Researcher: What surface does this binder cover on its target, precorrin-2 dehydrogenase from Acidobacteriota?

Modeller: An exposed strand edge and the helices beside it. Every structure and outcome here is a computed prediction, not a laboratory measurement.

Researcher: The target sequence is: MKPATSNRDRAFFPMLLSLAGRKCVVVGAGKIATARIEGLLACGASVTVVSPRAAPAIQRLAREKALVWRRRAFRARDLDGAFLAVAATNSRNANSAVFRACKPRGVLCNSVDDPEHCDFIYPAVVRRGPLQIAISTGGRSPALAARLRRELERQFGPEWAARVEELGRLRKGLLERPMPAVARRRHLKQMVTAQALHNSLLGARKPARNKTRRST

The starting design, a 68-residue minibinder, is: NFKITVIITINDSPGGRRFYVTFTIDFSDDSDDDDDGDDGSFFDILRNLIENLLDALAYFFEIFDEED

Computed backbone of the complex, before any changes:
Amino acid sequence: MKPATSNRDRAFFPMLLSLAGRKCVVVGAGKIATARIEGLLACGASVTVVSPRAAPAIQRLAREKALVWRRRAFRARDLDGAFLAVAATNSRNANSAVFRACKPRGVLCNSVDDPEHCDFIYPAVVRRGPLQIAISTGGRSPALAARLRRELERQFGPEWAARVEELGRLRKGLLERPMPAVARRRHLKQMVTAQALHNSLLGARKPARNKTRRST
Amino acid sequence: NFKITVIITINDSPGGRRFYVTFTIDFSDDSDDDDDGDDGSFFDILRNLIENLLDALAYFFEIFDEED
Repeated sequence: MKPATSNRDRAFFPMLLSLAGRKCVVVGAGKIATARIEGLLACGASVTVVSPRAAPAIQRLAREKALVWRRRAFRARDLDGAFLAVAATNSRNANSAVFRACKPRGVLCNSVDDPEHCDFIYPAVVRRGPLQIAISTGGRSPALAARLRRELERQFGPEWAARVEELGRLRKGLLERPMPAVARRRHLKQMVTAQALHNSLLGARKPARNKTRRST
Repeated sequence: NFKITVIITINDSPGGRRFYVTFTIDFSDDSDDDDDGDDGSFFDILRNLIENLLDALAYFFEIFDEED
């Protein structure tokens, strides 16, 4: 039985995917494609980029052999063995052709210009070293997701990469000491809370009442 | 009215383990026609998100103790 008929009403299943060693095909090599490629590479994917032209960052990655660049137009065979594909060209016709080629192959596809034909969507992401925060509105408000990402980037600045790593080291050190688990948890929680309070918006803005309305 | 899904991940934990927390925040833009006040709803969402982030970080340290 199918859910609601509109893509706006589709529920997306939230999950974390392991892409290490899996073939991911990106069609297009402009600014949007570059951001997608960098994210896939950060997850250890085997990235193949198919595009006649490529942004300088992609050309550099290809020279470093961090990815494969097929300097030509997309062919359906490029999807052989692919786990997922991203259609990120400036041509709706080309993006549609990638999506159509993915379907009979069972390849998951995201088309940047066609929300109705995406098997997965990209959340807004804040990354601070080992810490990652992904925010999704299910495609209902990309602007809200982007605004939340920007504010989180301000609240949790780049120093948080080192802070999260330090918390991990301190946790390891505390686990090696003879102390009760409750005391260890309290100590570590106090460290996290103190850091976050000085990053808080509380002093800069009057908080609204909790007027978040729940769906009934 | 829709849900905002948030996933918080710590990928490079000391044991090599990945820790994550998933939660949702209800969003409502059914206001009392006060366009000036929509930032209040946004900051309520932001506060909720930050509080859950802090709890997730603290919980990360707890979860390994409970596996004894």

I'll name mutations on the binder, and the residues they touch on the target. K3->M and I4->P sit in the first strand, where K3 grazes S136 and T137, and I4 grazes I135 and L148, among others. How do they alter recognition?

Modeller: Predicted recognition worsens, and the candidate has no reliable placement. Proline lacks a backbone NH and may distort the strand that pairs with the target, though methionine could contribute.

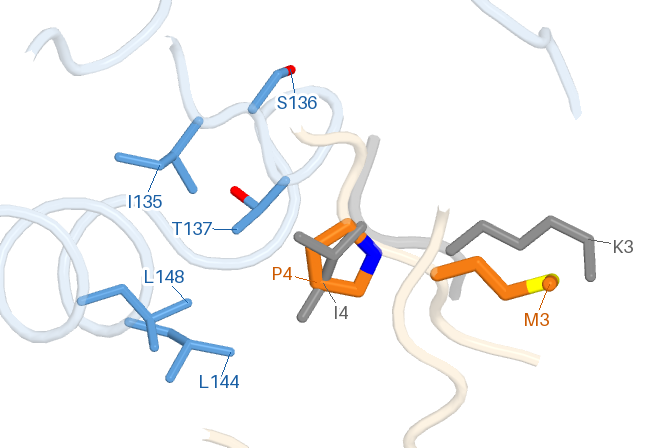
I4->P and K3->M near target I135, S136, T137, L144 and L148, with old side chains gray, new ones orange and target residues blue. In every panel, a dashed line is a polar contact in that particular model; only those that persist from model to model count as bonds in the text.

Researcher: What's the verdict on F2->Y and F61->D? F2, in the first strand, rests against T137, R140 and L144; helical F61 meets L167 and R171.

Modeller: Very unfavorable: much weaker predicted binding, with no dependable pose. Both add polarity at nonpolar contacts, and a charge beside target L167 looks especially costly.

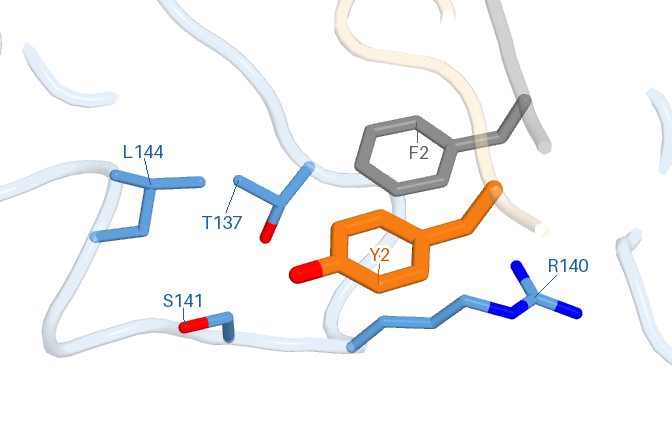
F2->Y with target T137, R140, S141 and L144.

Researcher: Do the loop mutations D32->N and D65->F make it stick better? D32 has no lasting contact, while D65 forms a salt bridge with R184.

Modeller: No, predicted binding stays roughly where it was. N32 remains free, and F65 leans on target R185, perhaps offsetting the lost bridge. We keep the starting design.

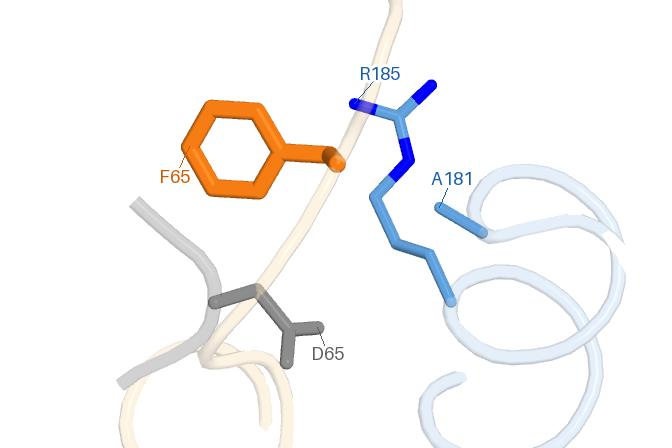
D65->F near target A181 and R185, with the old binder laid onto the new pose.

Researcher: Neither T22, in the second strand, nor I63, in a loop, steadily touches the target. What do T22->I and I63->Y do to recognition?

Modeller: Predicted recognition improves, and this becomes the working design. I22 meets target P14, Y63 has no steady partner, and binder L53 gains target L131. Isoleucine suits both a strand and a proline neighbour, but the mutations' effects can't be separated.

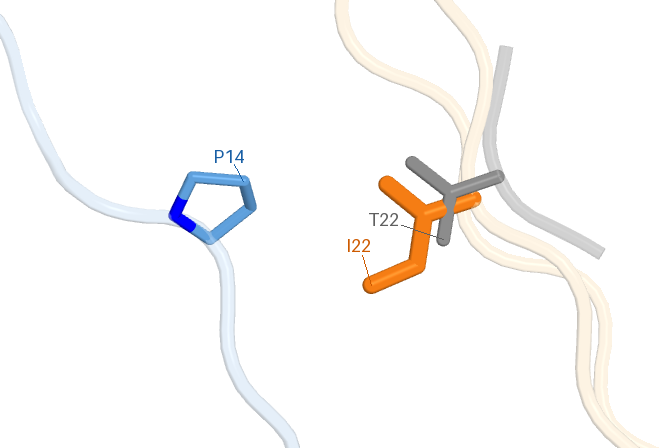
T22->I beside target P14.

Researcher: And the verdict on I7->Y with R17->M? First-strand I7 touches L16 and pairs its backbone with A134; second-strand R17 has no stable contact.

Modeller: Unfavorable: weaker modelled binding. The binder shifts, Y7 meets target P14 instead and loses the backbone bond, and M17 only brushes target P130 and R171. The ring may be too bulky for close strand pairing.

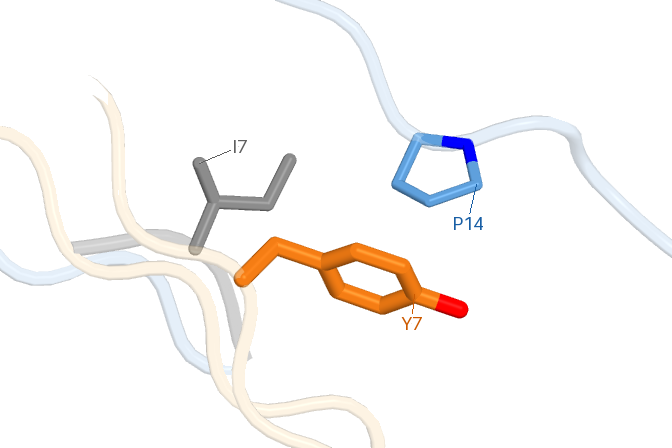
I7->Y near target P14, with the old binder laid onto the new pose.

Researcher: In the helix, S41 has no steady partner and L54 touches A196. Do S41->K and L54->F help it stick?

Modeller: Yes, predicted binding improves, and both join the working design. K41 stays free, while F54 reaches target F156, L197, H198 and L201. The larger ring plausibly fills this mostly hydrophobic patch better, though it isn't tested alone.

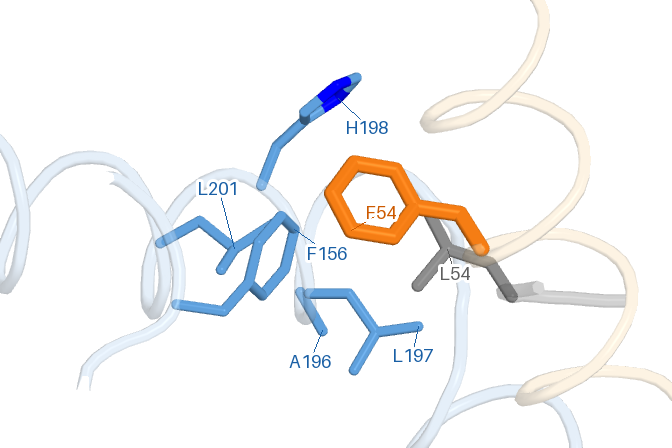
L54->F among target F156, A196, L197, H198 and L201.

Researcher: Also in the helix, L46 lies against L148, E151 and L152, and L53 against I133 and F156. How does recognition respond to L46->Y and L53->D?

Modeller: It worsens sharply in the prediction, leaving the placement uncertain. Aspartate would bury a charge among hydrophobic residues, and tyrosine may crowd the target's helix.

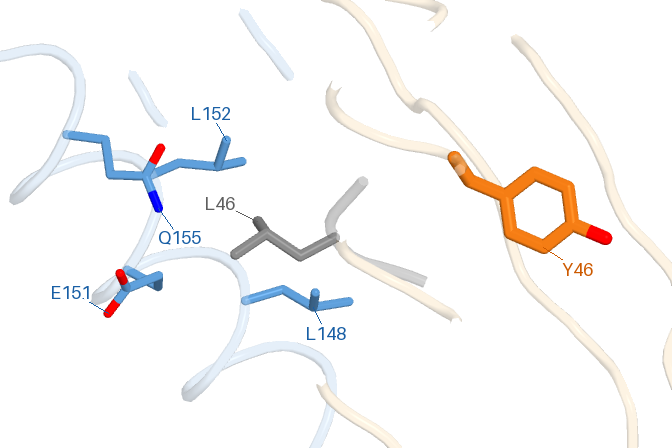
L46->Y near target L148, E151, L152 and Q155, with the variant laid onto the earlier pose.

Researcher: What's the call on I45->A and L49->V? Helical I45 touches L148, and L49 touches I135 and L152.

Modeller: Indifferent: no real predicted change, so neither is kept. A45 still reaches target L148, and V49 keeps L152 while losing I135. These positions seem to tolerate smaller nonpolar residues.

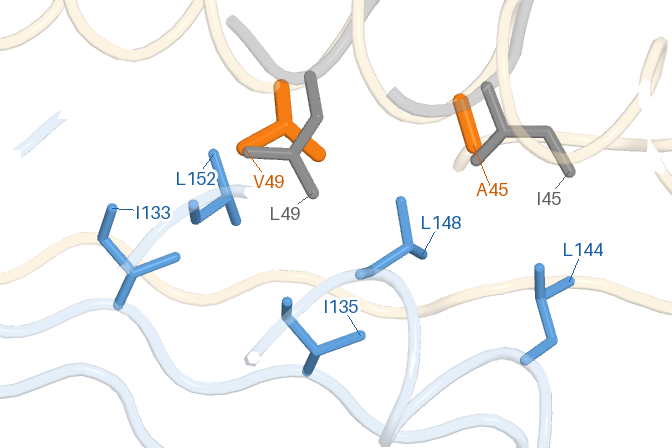
L49->V and I45->A with target I133, I135, L144, L148 and L152.

Researcher: First-strand T9 pairs its backbone with Q132, and helical F42 nestles among L144, R147, L148 and E151. Do T9->I and F42->W strengthen binding?

Modeller: No, predicted binding gets worse. Both retain their partners, but the pose moves: binder D39 loses its salt bridge to target R147, and binder L46 leaves target L148 and L152. Tryptophan's bulk may displace the helix.

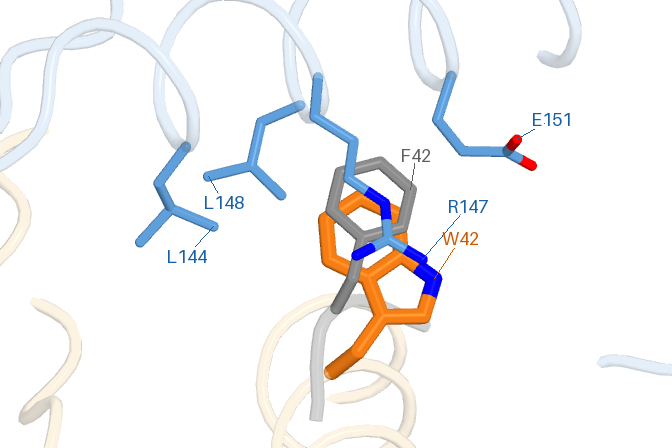
F42->W with target L144, R147, L148 and E151.

Researcher: How is recognition affected by F42->Y, in that same site, plus T5->I, where the first strand's backbone bonds to S136?

Modeller: Modelled recognition declines. I5 keeps the backbone bond, but Y42 loses target L148 and E151. The added hydroxyl may keep the ring from seating fully.

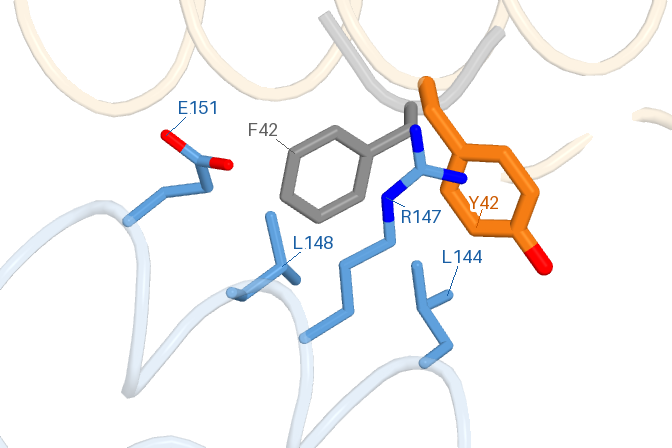
F42->Y with target L144, R147, L148 and E151.

Researcher: Your verdict on T9->H and I10->F? T9 bonds to Q132, and its strand neighbour I10 skims P130 and L131.

Modeller: Unfavorable: binding is predicted to weaken. H9 adds contact with target L16 and a hydrogen bond to Q132, F10 meets target L131, and the binder shifts. Those added contacts don't explain the decline.

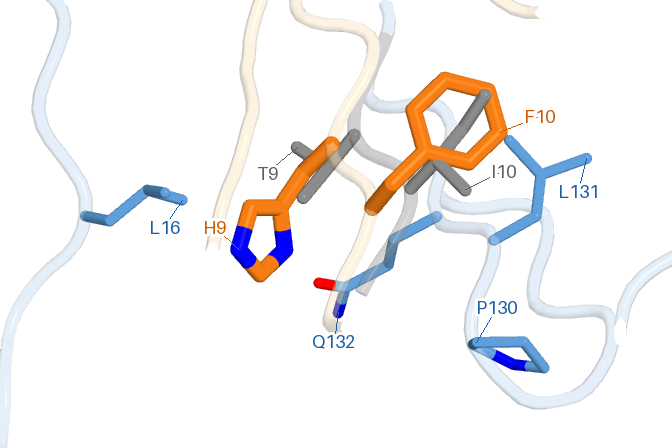
T9->H and I10->F with target L16, P130, L131 and Q132.

Researcher: Does it hold better with I8->T and F42->L? First-strand I8 lightly touches L131, Q132 and I133; F42 sits in its site by L144 and L148.

Modeller: No, predicted binding is far worse, without a trustworthy pose. Leucine may underfill the ring's site, and threonine may weaken the strand's hydrophobic face.

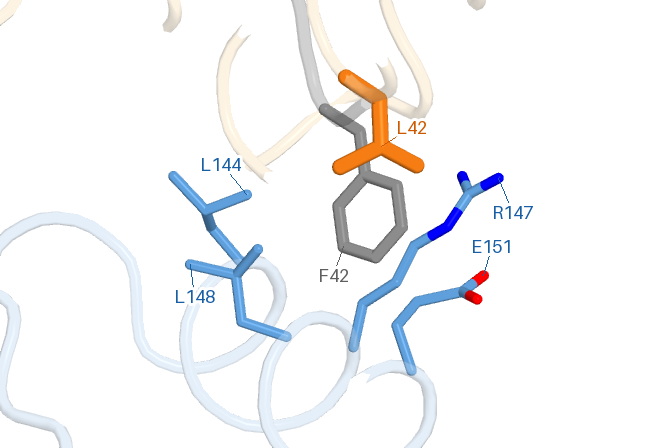
F42->L with target L144, R147, L148 and E151.

Researcher: What happens to recognition if T9->H, opposite Q132, comes with D39->E? Helical D39 forms a salt bridge with R147.

Modeller: Predicted recognition is essentially unchanged, and the working design stands. E39 keeps the bridge, and H9 again engages target L16 and Q132. That suggests the earlier decline with histidine owes more to I10->F.

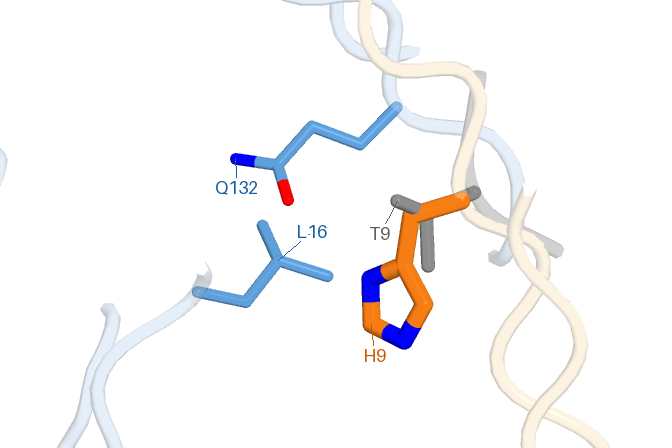
T9->H with target L16 and Q132.

Researcher: How do you judge F2->Y with F42->I? F2 covers T137, R140, S141 and L144, and F42 spans L144, R147, L148 and E151.

Modeller: Unfavorable: weaker expected binding. Y2 retains only target T137 and R140, and I42 only R147. Both let go of target L144, which seems to suit plain phenyl rings.

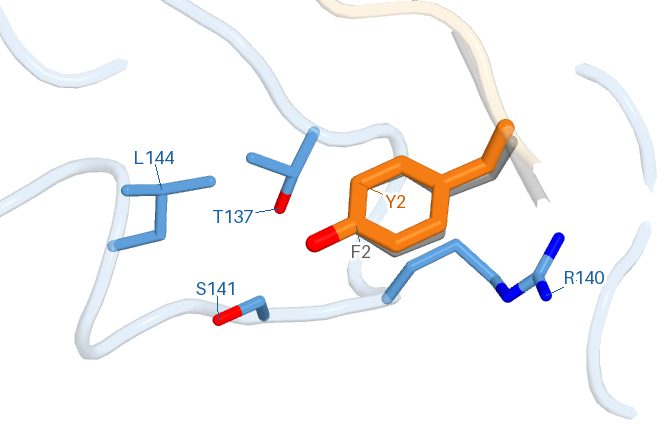
F2->Y with target T137, R140, S141 and L144.

Researcher: The binder's own P14, in a loop, has no steady contact, and helical E62 forms a salt bridge with K189. Do P14->A and E62->T make it stick better?

Modeller: Yes, predicted binding improves, so both enter the working design. A14 grazes target R169 and K172, T62 rests against target L188 and K189, and binder F64 gains target R185. Closer nonpolar packing may outweigh an exposed salt bridge, or the loop may relax without proline.

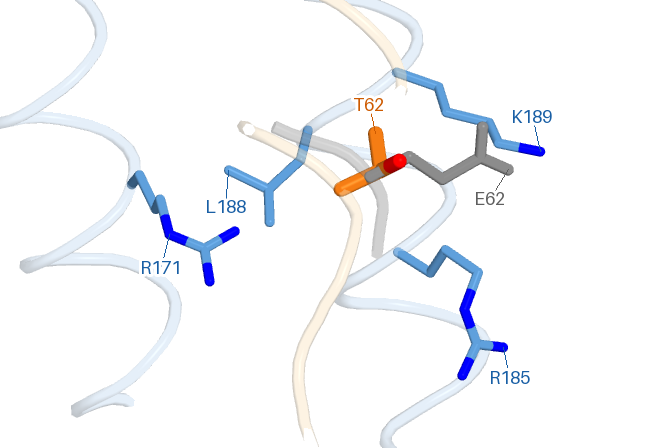
E62->T with target R171, R185, L188 and K189.

Researcher: How do F42->A and F64->M change recognition? F42 occupies the site by L144 and L148; loop residue F64 lies against L175, A181, R184 and R185.

Modeller: Predicted recognition falls steeply. The pose shifts, A42 touches only target R147, and M64 has no lasting contact. Removing both rings probably loosens anchors at opposite ends of the helix.

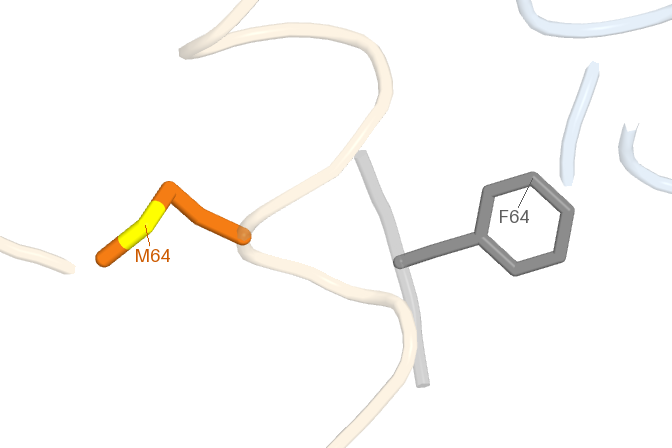
F64->M, with the old binder laid onto the new pose and no target residue close enough to draw.

Researcher: Which design comes out best overall?

Modeller: The one carrying P14->A, T22->I, S41->K, L54->F, E62->T and I63->Y. Its modelled interface is confident, and its predicted binding is far better than the start's.

Its sequence is: NFKITVIITINDSAGGRRFYVIFTIDFSDDSDDDDDGDDGKFFDILRNLIENLFDALAYFFTYFDEED

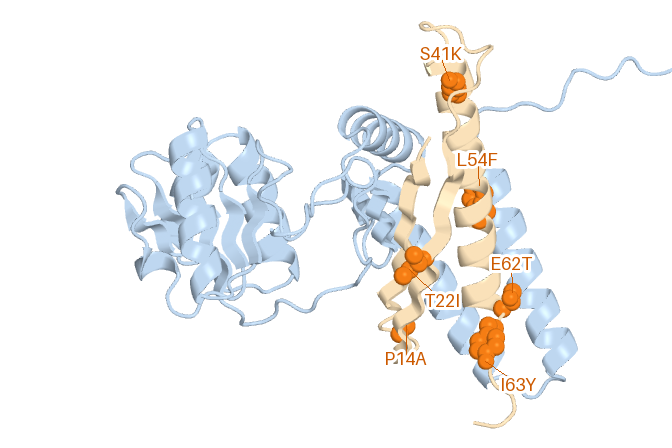
The final complex, with the target pale blue, the binder pale orange and side chains that differ from the start as orange spheres.

Researcher: So what does this target want from a binder?

Modeller: The predictions favor a strand whose positions 5, 7, 9 and 11 pair their backbone with target S136, A134, Q132 and P130. Beside it, they favor a hydrophobic helix face, with binder L46 against target L148 and L152, and binder L53 against target I133 and F156. Binder positions 45 and 49 can be smaller.

Phenylalanine is favored at binder position 42, where every replacement fares worse, though always alongside another mutation. It also suits position 2 by target L144, 54 by F156, 61 by L167 and 64 by L175. Either acid serves at binder position 39, facing target R147, and threonine fits at 62.

The predictions argue against proline in the pairing strand, bulky rings at binder positions 7 and 10, and charges at hydrophobic positions such as 53 and 61.